Biochemist: The target is a MaoC-like domain-containing protein from Chloroflexota: MGFNSFSVGHEFGPYEVSIDQKASEMYSKAIINRDLENHSPFAIVSTSFGKLLADVDLEDGAIHLNQSISWVKEINEKEMIYAKPIIDSKTERRNNVFIKIRVEYCDKSNKKLGESISTILINLDGE

The starting nanobody, numbered sequentially, is: QVKLEESGGGLVQAGRSLRLSCAASEHFLRLAFIGWFRQAPGKERESVAVIEILAVRISYADSVKGRFTISRDNAKKTLYLQMNSLKPEDTAVYYCAALPLSNLGEWSWGQGTQVTVSS

The predicted pose of the binder on its target:
Amino acid sequence: MGFNSFSVGHEFGPYEVSIDQKASEMYSKAIINRDLENHSPFAIVSTSFGKLLADVDLEDGAIHLNQSISWVKEINEKEMIYAKPIIDSKTERRNNVFIKIRVEYCDKSNKKLGESISTILINLDGE
Amino acid sequence: QVKLEESGGGLVQAGRSLRLSCAASEHFLRLAFIGWFRQAPGKERESVAVIEILAVRISYADSVKGRFTISRDNAKKTLYLQMNSLKPEDTAVYYCAALPLSNLGEWSWGQGTQVTVSS
């Protein structure tokens, strides 16, 4: 099922995610002319989204329009993180659907570490 | 693994343009990165232009800024590199490469396409 088939408020996961040192290095090496931190905050977001996409039949032609991320505290490299995605909103304009997917990141004690919001555009033409 | 297939290379005079294409086997949203790399004879492979998919961010090597433009067609799963104002130093094998979300530890590479810029 693609993203558009889920109702607003639908919850996915939780997914267990961790920072893989090799994956973090490969992610950081791909970023041209950028100062690198201990790890890229988008490595966690990318790993979480990869697990979500294993459970979703992504619509053909879907486009990632926007990404925001905020952390309540600095993330430890060895910290176990749980990602909790939710369909945050859906807005249809003409033949386009704009879907916001909010992911809450928590530690093993269910304390909030941060969140990300991905905006996906789905064009309904070609059905 | 992501299957990547480049095309559009060739011989071109300095100051002219070429457009490279890369057909991918995966939806771009399943990728962390996709981009163009090049390797000139006797030199190490270098990044040219890269899209960080989830950050919605494009990065260019300093040597190509203002001359090269990366773009994509999500429906066709095709990546493009528009190369304008070509210089002899742009002569290289150009590779399409992607880092899939399913395996952030291993890039997938195309076979490469030769670009030769004559003076």

Structural biologist: However plausible they seem, all the structures and binding effects here are computed, not measured.

Biochemist: The first mutant is R57H, in CDR2. What does it do?

Structural biologist: The binder's R57 sits near a like charge, the target's R34. The prediction is essentially unchanged. Histidine packs against R34 and presumably eases the repulsion, but backbone hydrogen bonds disappear elsewhere, perhaps cancelling any benefit.

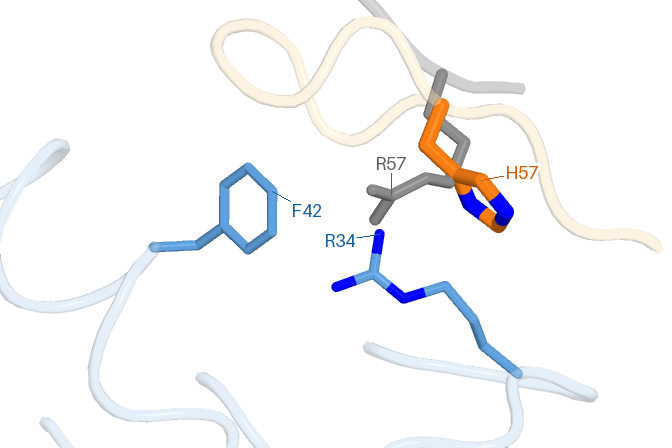
R57H near the target's R34 and F42, with the old side chain gray, the new one orange and target residues blue. Only one of the repeated predictions is pictured each time, with dashes for its possible hydrogen bonds; the text counts only contacts that most of the models share.

Biochemist: What about L54P, in the same loop?

Structural biologist: L54 lies against the target's V45, S46, F49 and H64. The mutant comes out behind in the prediction. Proline only grazes S46, H64 and Q67, and the binder's I53 loses its backbone hydrogen bond to H64. The ring probably restricts the loop while covering less of the surface.

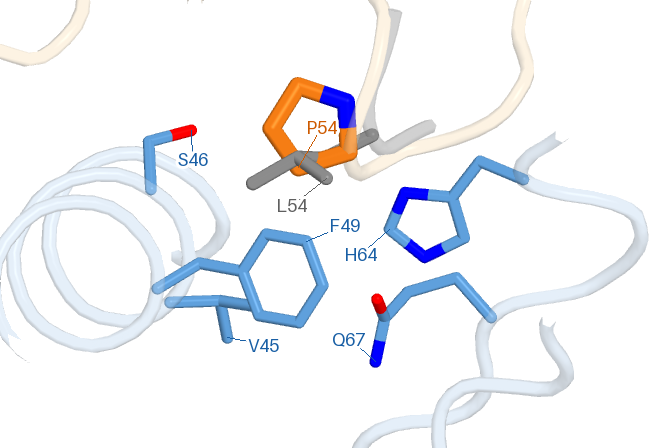
L54P with the target's V45, S46, F49, H64 and Q67.

Biochemist: And A55L, next door?

Structural biologist: A55 rests on the target's F42. The model finds little difference. Leucine touches the same ring, and although the binder's E52 gains a salt bridge to R34, the extra bulk brings no apparent benefit.

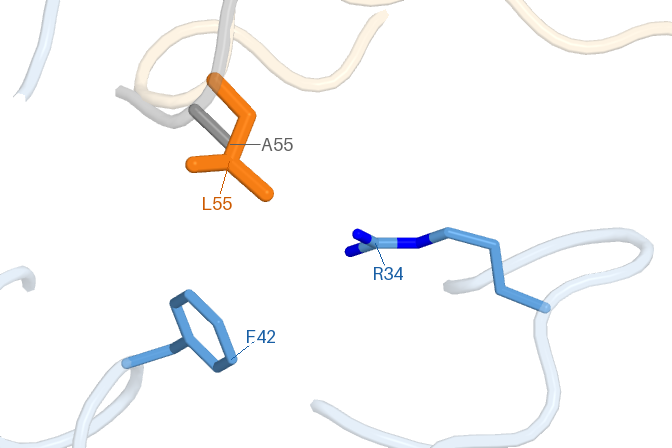
A55L beside the target's R34 and F42.

Biochemist: How does L99Y fare in CDR3?

Structural biologist: L99 contacts the target's M26. The mutant is computed to be neutral. Tyrosine keeps that contact, so either side chain seems to serve, while gains elsewhere come with losses in CDR1.

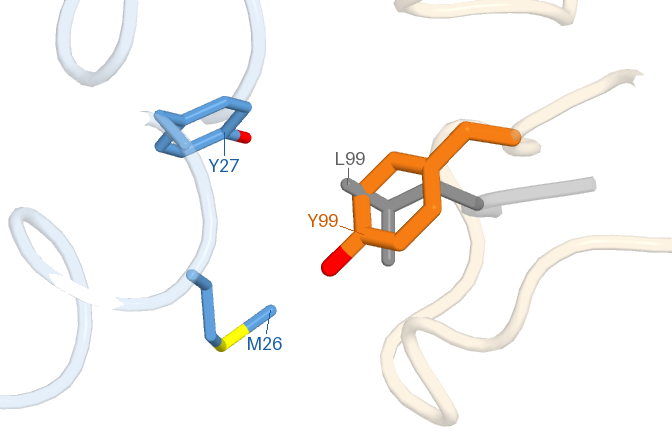
L99Y with the target's M26 and Y27.

Biochemist: What happens with L29R, in CDR1?

Structural biologist: L29 nestles among the target's L58, A62, H64 and I120. The prediction stays level. Arginine keeps L58 and forms a salt bridge with D60, but the binder's H27 loses packing and hydrogen bonds. It looks like an even trade.

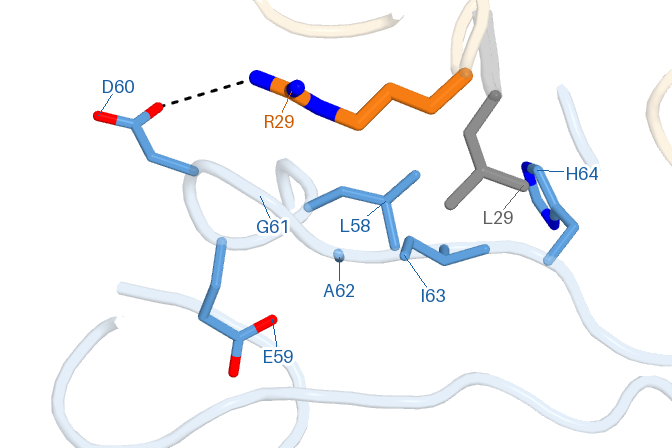
L29R along the target's stretch from L58 to H64.

Biochemist: Back at position 57, what about R57S?

Structural biologist: This again replaces the arginine facing the target's R34, with no predicted gain or loss. Serine makes no lasting contact, suggesting that removing the like charge achieves little alone.

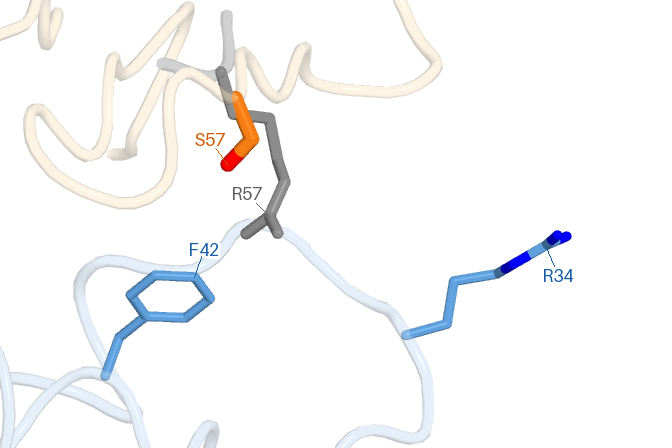
R57S near the target's R34 and F42.

Biochemist: And L54D?

Structural biologist: It replaces the leucine on the target's V45, S46, F49 and H64, and comes out about even in the prediction. Aspartate hydrogen-bonds to Y27 and S46, and its backbone to Q67. Those bonds may compensate for the lost packing. The starting sequence remains the working design.

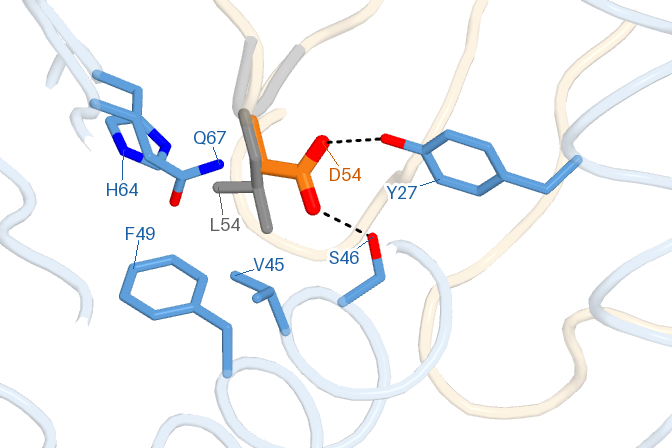
L54D among the target's Y27, V45, S46, F49, H64 and Q67.

Biochemist: What do A32G, R57H and G105Y do together?

Structural biologist: A32 in CDR1 skims the target's Y27 and S46, R57 is near R34, and G105 in CDR3 only brushes K22, A23 and M26. The combination is a predicted gain and becomes the working design. The binder shifts, with G32 grazing S46 and H57 touching E37. Y105 lays its ring on A23 and M26 and hydrogen-bonds to D20. That is an appealing explanation, especially as R57H alone is neutral, but this mutant cannot apportion the credit.

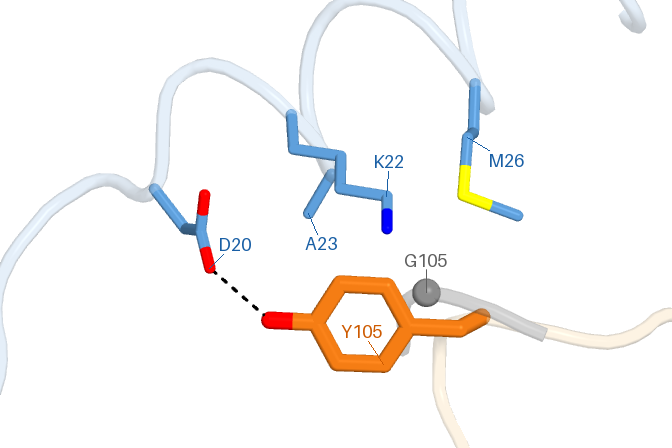
G105Y with the target's D20, K22, A23 and M26.

Biochemist: What if Y105L follows?

Structural biologist: Y105 has that bond to the target's D20 and the packing on A23 and M26. Replacing it is computed to be unfavorable. Leucine touches K22 and A23, but loses M26 and has no hydroxyl for D20. Tyrosine's reach and polar tip probably both matter, and it stays.

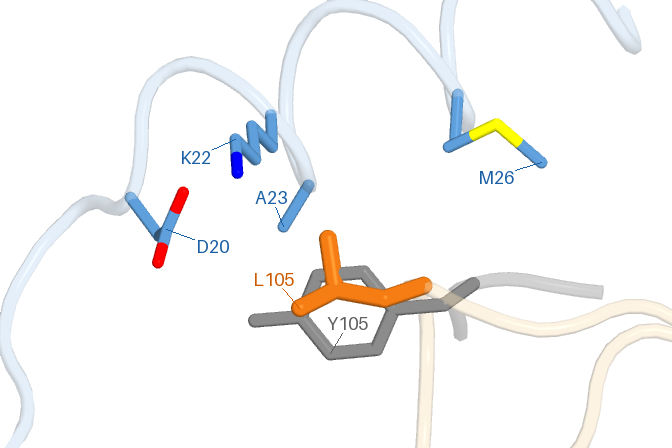
Y105L beside the target's D20, K22, A23 and M26.

Biochemist: How about G32S, L101Y and L104S?

Structural biologist: G32 hardly meets the target's S46. In CDR3, L101 covers S46, F49 and G50, while L104 rests on S46 and T47 and hydrogen-bonds to Y27 through its backbone. This mutant is far less likely to bind, by the model. S32 reaches Y27, Y101 loses F49, and S104 has no stable contact. Weaker packing on that target helix is a plausible cause, though no single change can be blamed.

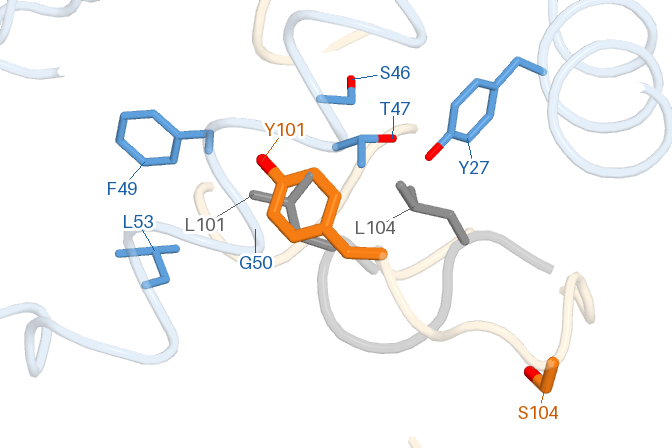
L101Y and L104S with the target's Y27, S46, T47, F49, G50 and L53.

Biochemist: And L99N?

Structural biologist: In the working design, L99 leans on the target's Y27. The predicted loss is large. Asparagine finds no steady partner, and the binder shifts. Since tyrosine is tolerated in the starting design, this position probably needs a sizeable side chain with a nonpolar surface.

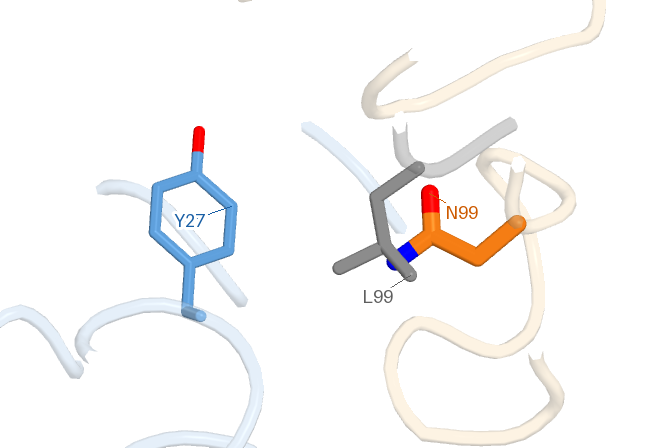
L99N near the target's Y27.

Biochemist: What about its neighbor, with P100S?

Structural biologist: P100 has no consistent contact with the target. The mutant comes out ahead in the prediction and becomes the working design. Serine makes no steady contact either, so local contacts don't explain it. Removing proline may let CDR3 settle differently. Elsewhere, the binder's L29 gains the target's F49 and its S47 gains I31, while L99 leaves Y27.

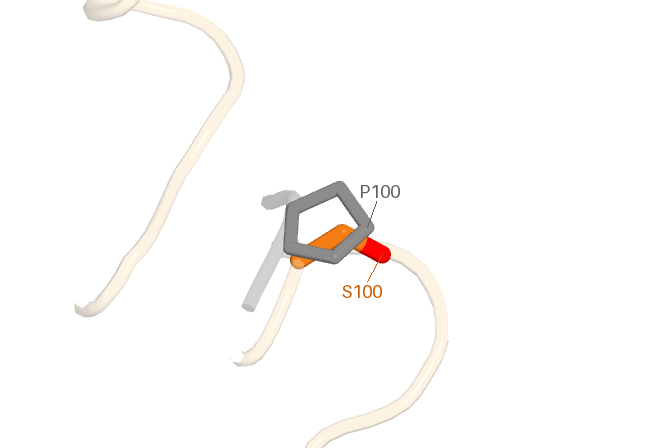
P100S, with no target residue close enough to be drawn.

Biochemist: What do L54F, H57R and W107L do?

Structural biologist: L54 now lies on the target's V45, S46, F49 and Q67, with a backbone hydrogen bond to Q67. H57 touches N38, and W107 in CDR3 covers Y27 and I31. Together the changes are computed to be strongly unfavorable. F54 keeps the packing partners but not the bond, R57 merely brushes I31 and N33, and L107 touches only M26. Losing tryptophan's broad face may matter, but the effects cannot be separated.

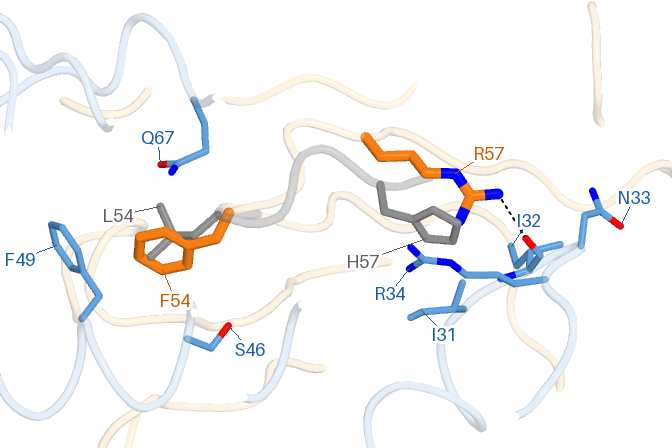
L54F and H57R with the target's I31, I32, N33, R34, S46, F49 and Q67.

Biochemist: And L54W alone?

Structural biologist: It replaces the same leucine, on the target's V45, S46, F49 and Q67, and falls far behind in the prediction. Tryptophan contacts S46, F49 and H64, losing V45 and Q67 as the binder shifts. Given aspartate's earlier tolerance, size and shape seem more important here than hydrophobicity.

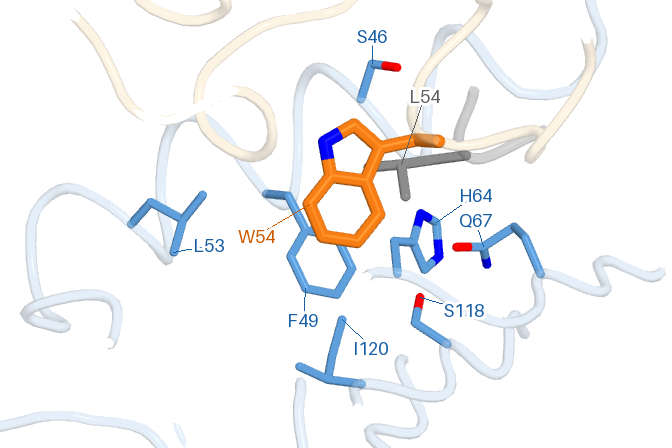
L54W among the target's S46, F49, L53, H64, Q67, S118 and I120.

Biochemist: How does A55R fare?

Structural biologist: A55 now lightly touches the target's N38, S40 and I69. The model makes this mutant much less likely to bind. Arginine reaches F42 but brings a positive charge near R34, and the binder moves. Leucine is tolerated here in the starting design, so charge is a likelier culprit than bulk alone.

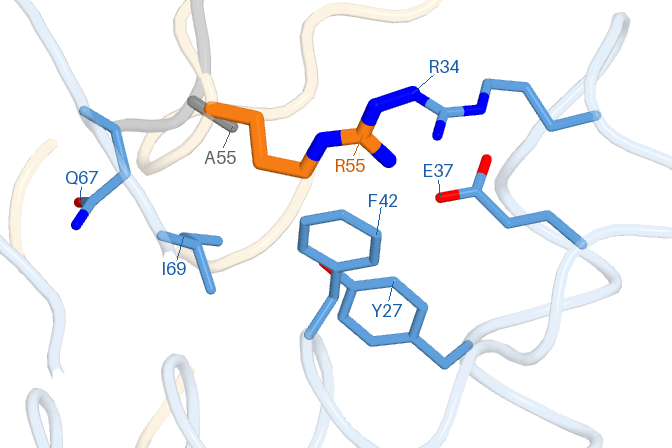
A55R, with the old binder laid onto the new pose, near the target's Y27, R34, E37, F42, Q67 and I69.

Biochemist: What about F33A, in CDR1?

Structural biologist: F33 sits against the target's Y27, F42 and A43. Trimming it is computed to be favorable, giving a new working design. Alanine keeps only Y27, but the binder's E52 now packs against and hydrogen-bonds to Y27, and forms a salt bridge with R34. Removing the ring may give E52 room, apparently outweighing the contacts that the binder's L54 loses with S46 and Q67.

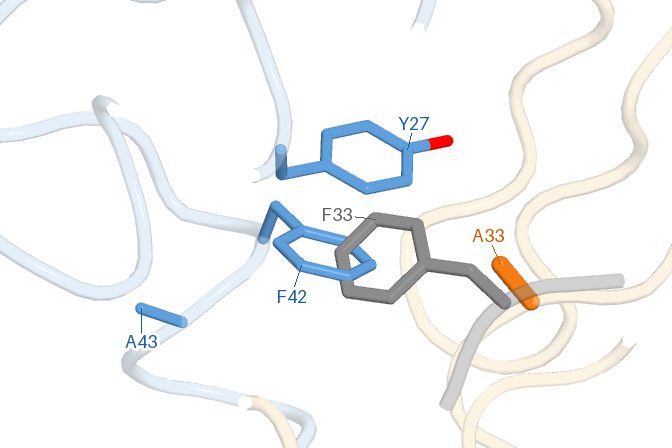
F33A with the target's Y27, F42 and A43.

Biochemist: And G32R?

Structural biologist: G32 just skims the target's F42 and S46. The change brings a predicted loss. Arginine packs against Y27, F42, A43 and S46, but the binder's framework residues F37, E46 and S47 lose contacts with the target's I31 and I32. The long side chain may prop that part of the interface open, so glycine stays.

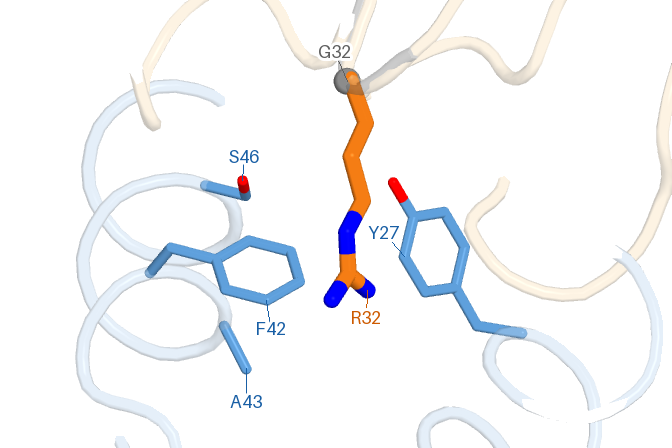
G32R among the target's Y27, F42, A43 and S46.

Biochemist: Which design is best overall?

Structural biologist: The one carrying A32G, F33A, R57H, P100S and G105Y. It comes out far ahead of the start in the prediction, with a confidently modelled interface: QVKLEESGGGLVQAGRSLRLSCAASEHFLRLGAIGWFRQAPGKERESVAVIEILAVHISYADSVKGRFTISRDNAKKTLYLQMNSLKPEDTAVYYCAALSLSNLYEWSWGQGTQVTVSS

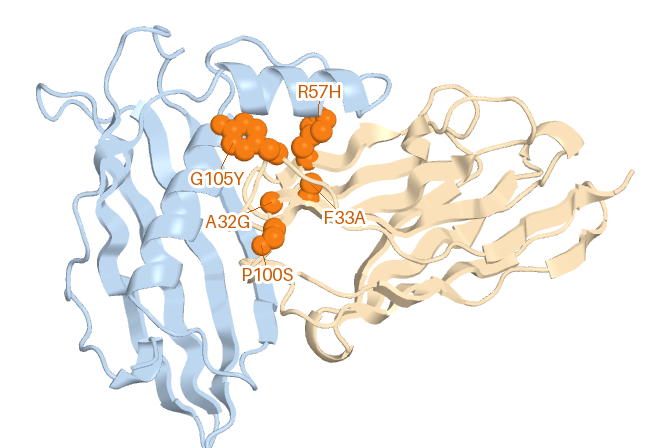
The final complex, with the target pale blue, the binder pale orange and side chains that differ from the start as orange spheres.

Biochemist: So what does this target want from a binder?

Structural biologist: The predictions favor nonpolar packing with well-placed polar partners. In CDR3, that means tyrosine at 105, reaching the target's D20, A23 and M26, and a sizeable hydrophobic residue at 99, against Y27. The binder's L101 and L104 cover the helix around S46, and its W107 covers Y27, A30 and I31, though these are only changed in combinations. Serine is preferred to proline at 100.

In CDR2, the favored design has E52 pairing with the target's Y27 and R34, and a medium-sized residue at 54, beside V45 and F49. In CDR1, small residues at 32 and 33 are favored, while H27, L29 and R30 meet the target's L58. The framework adds contacts with I31 through N33.

The predictions argue against arginine at the binder's 32 or 55, proline or tryptophan at 54, asparagine at 99 and leucine at 105. Extra contacts from one side chain seem worthwhile only when the rest of the interface stays seated.